# Mutating a nanobody against a Bacillus HMA domain

Target, from an HMA domain-containing protein of an unclassified Bacillus: MQTAAISLKHVITESSIQNLEKYLSGQEGIERALLDIKKGEMIINYNNEVITLSQILSLIEHQGLCIS

Starting nanobody: QVQLVESGGGLVQTGGSLRLSCAASGRTSSLDAMGWFRQAPGKEREFVSSITRNGAIKFYANSVKGRFTISRDNAKNTVYLQMNSLKAEDTAVYYCAAARVLDDNPGNEYAYDYWGQGTQVTVSS

Modelled complex:
């Protein structure tokens, strides 16, 4: 299990944030996903034996967010 | 060639804090990531934390999340590890490490090209 704190560029609405958190938390290998709005960071607890960082970054970008 | 020099280790009581520094010199522009591993006596070296060159992605082992914070100062080519709420289990030699290429697994010690000599952290009750 590892934790990644991923800085995002311009973050959109709060409703989009809740949908993103729910979507990521539903992926196999992701235990928890939480957006820290004040820091502009997505905090992801994941099993790196099940899901890779590259896959997580792709999931975030497919939801329309830009990683810094 | 890159050289890494750790500082800030020492003796601290349980619940205390320490701040480790790792200064990088040499061809530092080639580094994609820098971070920290630790090794306690009789144990295998384990991943603690790492940070990407632009600081956009930070990684933490589950054992230290919420207590340790990694940061970097690119002007000084220095990475910091702020260690709070220290426990006896945090006692170890802490090694700075740097990688030319970011690995998908930040805990893969074989992906790190450069290593410091280590700094001792001792947490006493």
């Amino acid at each position: 299990m590892q934790t990644a704190a991923i800085s995002l560029k311009h973050v959109i609405t709060e409703s989009s944030i809740q949908n993103l958190e729910k979507y990521l938390s539903g992926q196999e290998g992701i235990e928890r996903a939480l957006l820290d709005i004040k820091k502009g960071e997505m905090i992801i607890n994941y099993n790196n034996e099940v899901i890779t960082l590259s896959q997580i970054l792709s999931l975030i970008e497919h939801q329309g967010l830009c990683i810094s | 060639q890159v050289q890494l020099v750790e500082s800030g280790g020492g003796l601290v009581q349980t619940g205390g804090s320490l701040r480790l520094s790792c200064a990088a010199s040499g061809r530092t522009s080639s580094l994609d990531a820098m971070g920290w591993f630790r090794q306690a006596p009789g144990k295998e070296r384990e991943f603690v934390s790492s940070i990407t060159r632009n600081g956009a992605i930070k990684f933490y082992a589950n054992s230290v999340k919420g207590r340790f914070t990694i940061s970097r100062d690119n002007a000084k080519n220095t990475v910091y590890l702020q260690m709070n709420s220290l426990k006896a289990e945090d006692t170890a030699v802490y090694y700075c490490a740097a990688a030319r290429v970011l690995d998908d697994n930040p805990g893969n010690e074989y992906a790190y090209d450069y290593w410091g000599q280590g700094t001792q952290v001792t947490v006493s009750s």

The site centers on the target strand from Q2 to S7, with helix residues L53 and L57 alongside. The nanobody's CDR2 and adjoining framework pair with that strand through backbone hydrogen bonds, while CDR3 reaches target Q2, N48 and S54. Numbering is sequential along each chain, not by an antibody scheme.

All structures and binding changes here are computed, and none is measured. Each candidate mutates the nanobody and is compared with the incumbent, the best design so far.

## N54K+A56N+D104S

N54 grazes target S68. A56 rests against S68 and makes a backbone hydrogen bond with target S7, while D104 hydrogen-bonds to target S54.

Computed binding goes down, and the starting design stays. No reliable pose emerges. Crowding in CDR2 or the loss of the aspartate could contribute, but the effects cannot be separated.

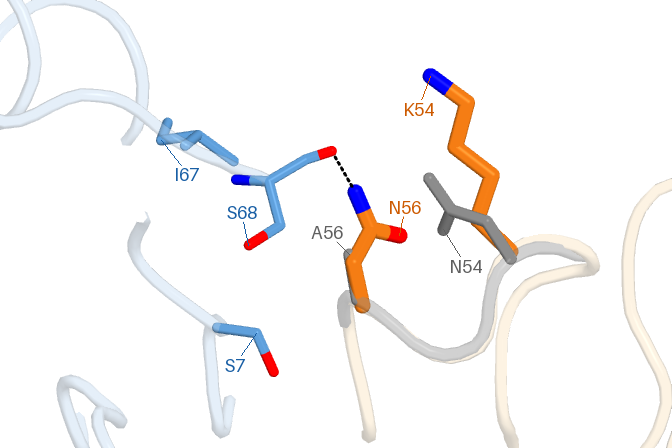
A56N and N54K near target S7, I67 and S68, with old side chains gray, new ones orange and target residues blue. Each close-up shows one of several predicted models, with close polar atoms joined by dashes; the discussion ignores those that don't recur across predictions.

## K58R+P106T+G107A

K58 pairs its backbone with target A5 and forms a salt bridge with target E41. P106 leans on target Q2, which G107 only brushes.

Computed binding goes up, making this the incumbent. R58 keeps the lysine's interactions, rests against A5 and adds a hydrogen bond to target S7. T106 hydrogen-bonds to Q2, while A107 remains marginal. Arginine's broad guanidinium and threonine's hydroxyl both offer new polar contacts, so either may be helping.

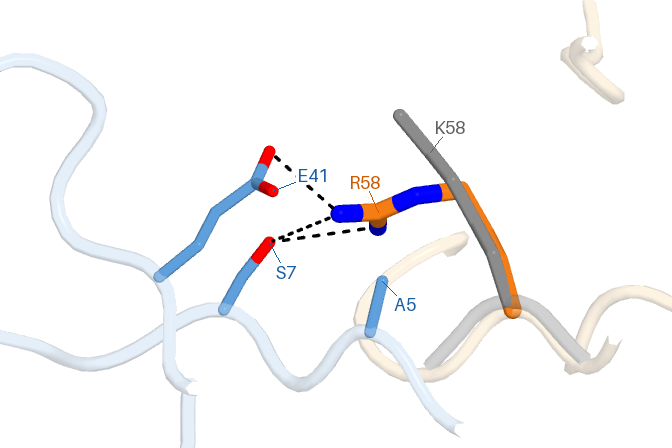
K58R beside target A5, S7 and E41.

## I57P+F59L+T106N

I57 sits against target I6 and L57, F59 covers target A4 and L53, and T106 hydrogen-bonds to target Q2.

This candidate sends computed binding far down, with no dependable placement. Proline probably distorts the paired strand, and leucine offers less hydrophobic surface than phenylalanine.

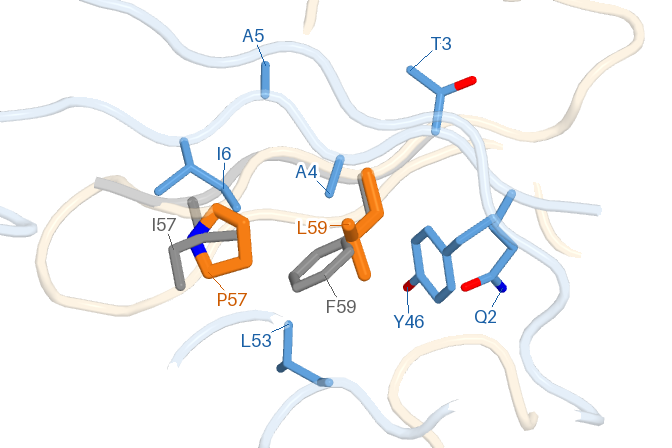
I57P and F59L overlaid on the incumbent's pose, near target A4, I6, Y46 and L53.

## R58I

R58 engages target A5, S7 and E41.

With this mutation alone, computed binding falls sharply and the pose becomes uncertain. Isoleucine could still pair through its backbone, so the likely loss is the long, positive side chain that reaches S7 and E41.

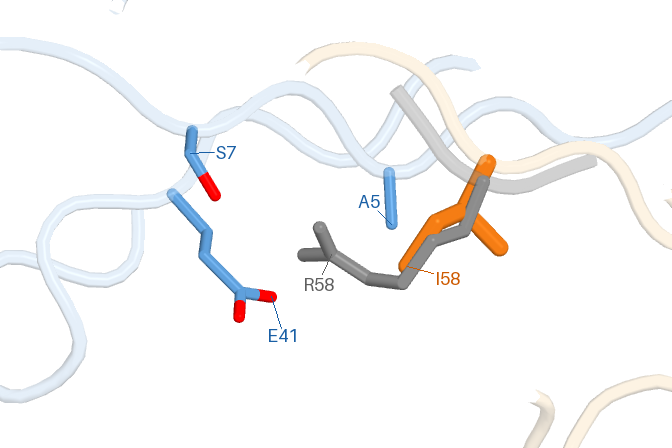
R58I overlaid on the incumbent's pose, with target A5, S7 and E41.

## G55H+A56H+D103N

G55 lies at the fringe of target S7, and A56 contacts target S7 and S68. D103 has no lasting partner.

Computed binding rises, and all three mutations carry forward. H55 lies against target I67 and hydrogen-bonds to the S68 backbone, a plausible source of the gain. H56 only skims target A5, and N103 stays out of contact.

Elsewhere, I57 picks up target L53, F59 reaches target Y46, and D104 gains a backbone hydrogen bond to target Q2. In exchange, N54 loses a hydrogen bond to S68, R58 its packing against A5, and Y60 its backbone bond with target T3.

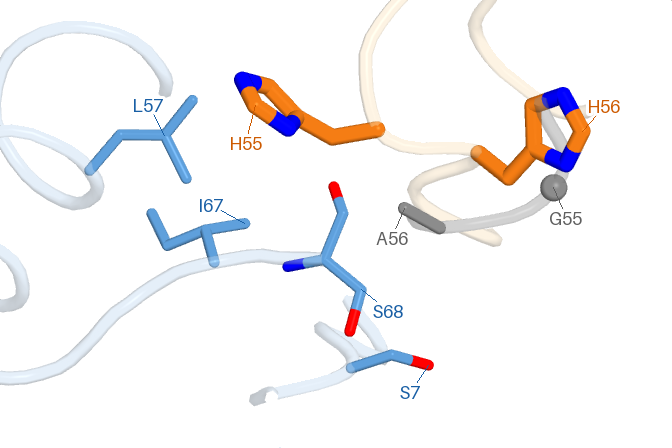
A56H and G55H with target S7, L57, I67 and S68.

## I57Y+R58Y+T106S

I57 nestles among target I6, L53 and L57. R58's steady contact is now its backbone bond with target A5, and T106 both hydrogen-bonds to and presses against target Q2.

The result is a large drop in computed binding, without a trustworthy complex. Tyrosine may be too bulky at 57, and it removes the charge at 58. Serine also gives up threonine's methyl.

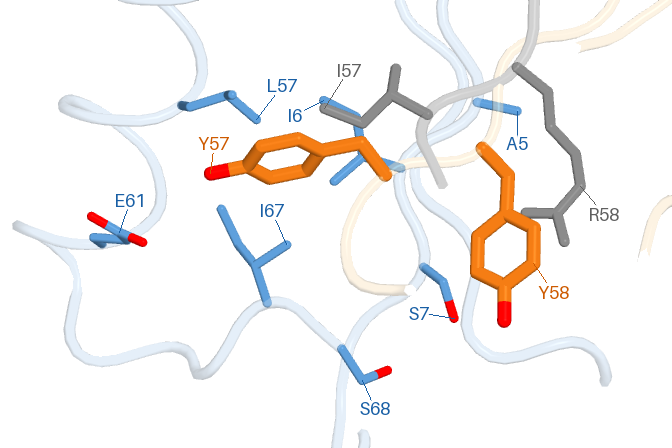
I57Y and R58Y near target A5, I6, S7 and L57.

## T52S+F59N+N105S

The nanobody's T52 grazes target L53, F59 lies across target A4, Y46 and L53, and N105 brushes target Q2 and N48.

Computed binding goes down steeply, and no pose is well supported. F59N is the main suspect, since it puts a small polar amide on a hydrophobic patch.

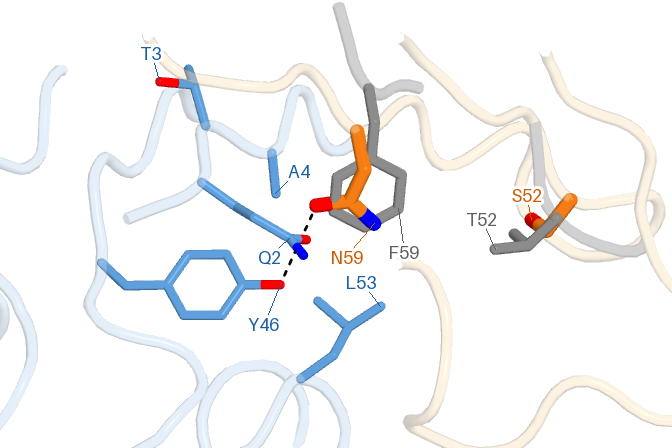
F59N and T52S with target A4, Y46 and L53.

## I57V+D104G+N105Y

I57 contacts target I6, L53 and L57. D104 makes backbone hydrogen bonds to target Q2 and N48 and rests on target T52, while N105 is peripheral.

Computed binding holds about level, so the incumbent stays. V57 keeps I6 and L53 and trades L57 for target A4. G104 retains the backbone bond to Q2, Y105 makes only glancing contacts, and F59 gains Q2. Valine seems to preserve the useful branched shape, and the aspartate at 104 looks dispensable in this combination.

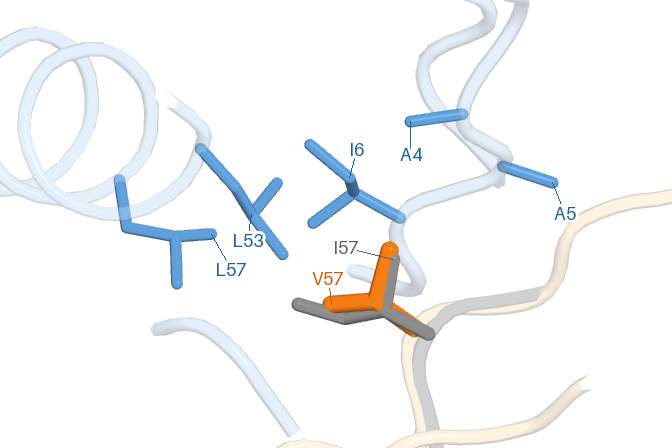
I57V among target A4, I6, L53 and L57.

## I57D+N105D+A107I

I57 occupies the patch formed by target I6, L53 and L57. N105 and A107 sit loosely by target Q2.

Down goes computed binding, by a wide margin, and the docking is unresolved. Burying aspartate among hydrocarbon side chains is probably costly, though the CDR3 mutations may add to the loss.

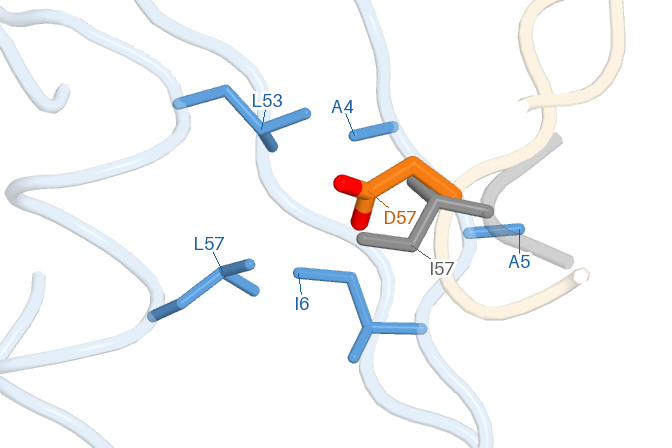
I57D overlaid on the incumbent's pose, among target A4, I6, L53 and L57.

## L102I

L102 makes only fleeting contact with target L53.

Computed binding goes down heavily. I102 has no stable target contact, and T106 stops packing against target Q2. These small changes do not explain so large a drop, though branching nearer the backbone might reshape CDR3.

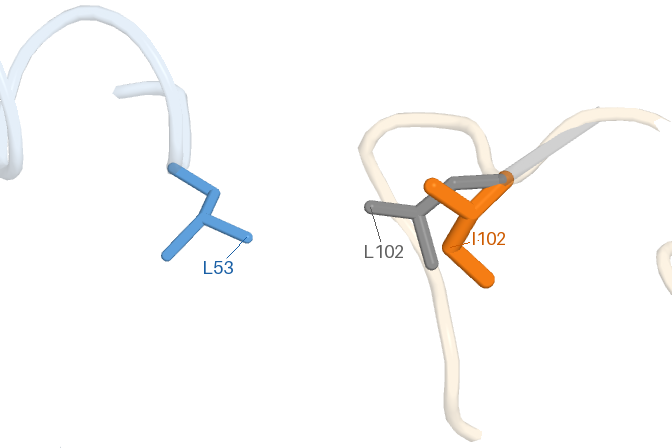
L102I beside target L53.

## R58Y+L102N+N105Q

R58 pairs with the backbone of target A5. L102 skims target L53, and N105 skims target Q2 and N48.

Here computed binding ends far lower, with no credible pose. Positions 58 and 102 have each proved sensitive alone, so either could account for it.

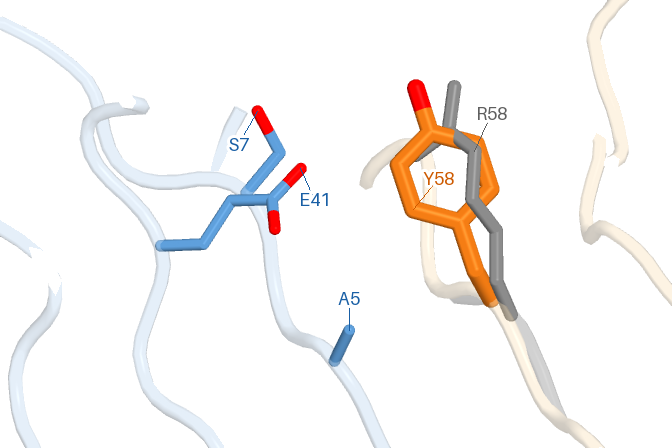
R58Y near target A5, S7 and E41.

## F59W+N105K+A107S

F59 covers target A4, Y46 and L53, while N105 and A107 lie at the edge of target Q2.

Computed binding takes a large step down, and the arrangement is unclear. Tryptophan may overfill a space that suits phenylalanine, but its effect is not isolated.

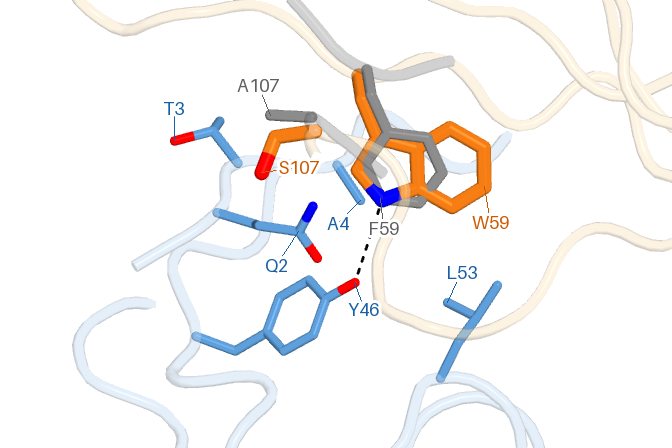
F59W and A107S with target Q2, A4, Y46 and L53.

## L102T+D104T+T106D

L102 grazes target L53. D104 contacts target Q2, N48 and T52, and T106 holds Q2.

A steep fall in computed binding follows, leaving no firm pose. Two added branched residues could alter the CDR3 backbone, while aspartate replaces the hydroxyl and methyl that suit Q2.

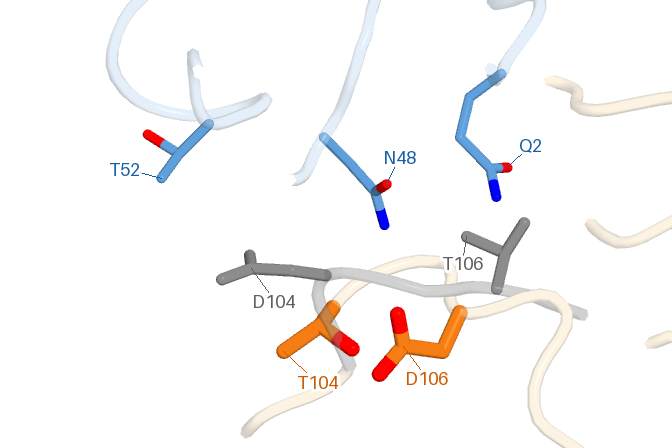
D104T and T106D beside target Q2, N48 and T52.

## H56G

H56 has just a faint contact with target A5.

Computed binding goes up, and this becomes the incumbent. G56 is equally peripheral, but R58 rests against A5 again and Y60 recovers its backbone bond with target T3. Glycine's flexibility or small size probably lets the neighboring strand settle.

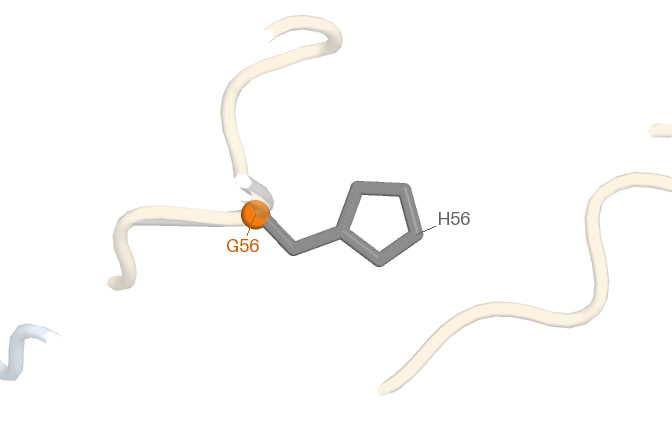
H56G, with no target residue close enough to be drawn.

## R58Q+L102I+N105S

R58 again engages target A5, S7 and E41. L102 lightly meets target L53, as N105 does target Q2 and N48.

Computed binding drops a long way, and the placement is unreliable. Glutamine cannot form the salt bridge, but L102I has already caused a large loss alone, so the glutamine's share is unknown.

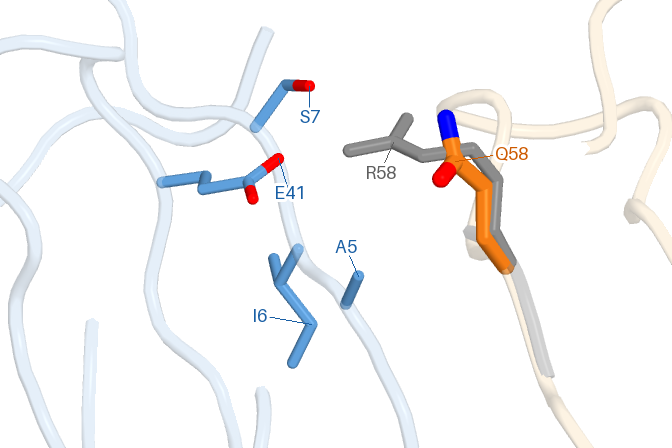
R58Q overlaid on the incumbent's pose, with target A5, I6, S7 and E41.

## I57L+D104T+N105D

I57 fits against target I6, L53 and L57. D104 contacts target Q2 and T52, with N105 loosely by Q2 and N48.

The candidate brings computed binding well down, without a convincing pose. Leucine may fit less well than isoleucine or valine, although both CDR3 mutations also appear in earlier large losses.

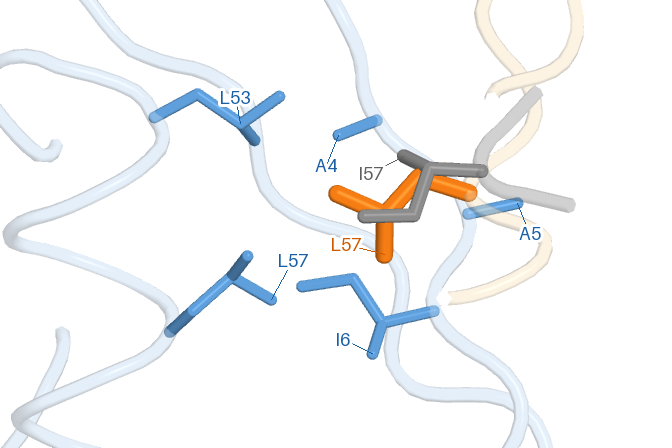
I57L among target A4, I6, L53 and L57.

## What this target wants

The best design is the H56G candidate: QVQLVESGGGLVQTGGSLRLSCAASGRTSSLDAMGWFRQAPGKEREFVSSITRNHGIRFYANSVKGRFTISRDNAKNTVYLQMNSLKAEDTAVYYCAAARVLNDNTANEYAYDYWGQGTQVTVSS

It carries G55H+A56G+K58R+D103N+P106T+G107A relative to the start. Its computed binding is far higher, and its interface is predicted with confidence.

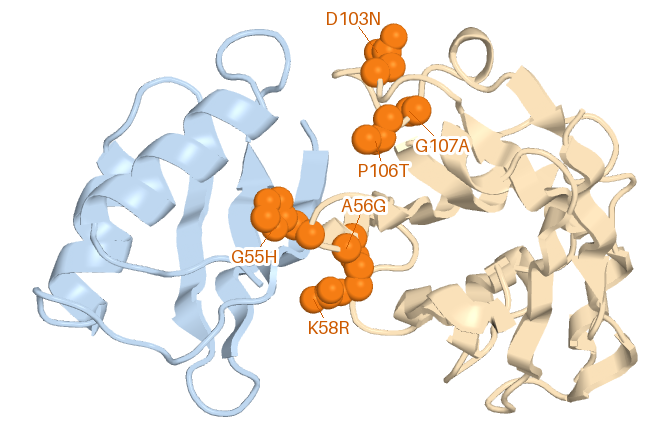
The final complex, with the target pale blue, the nanobody pale orange and side chains that differ from the start as orange spheres.

The predictions favor a binder strand that pairs with target A5 and T3 through positions 58 and 60. At 58, they favor a long, positive side chain, with arginine reaching both S7 and E41. On either side sit hydrophobic residues: isoleucine or perhaps valine at 57 for target I6 and L53, and phenylalanine at 59 for target A4, Y46 and L53. Histidine at 55 adds contact with target I67 and S68, and glycine is preferred to histidine at 56.

In CDR3, the favored design holds target Q2 through T106 and a backbone bond from 104. It also keeps L102, despite that residue's sparse contact.

The clearest mutations to avoid are R58I and L102I, each of which lowers computed binding sharply on its own. Proline, aspartate, tyrosine or leucine at 57, and any tested replacement of F59 or T106, also look unfavorable, though that evidence comes only from combined mutations.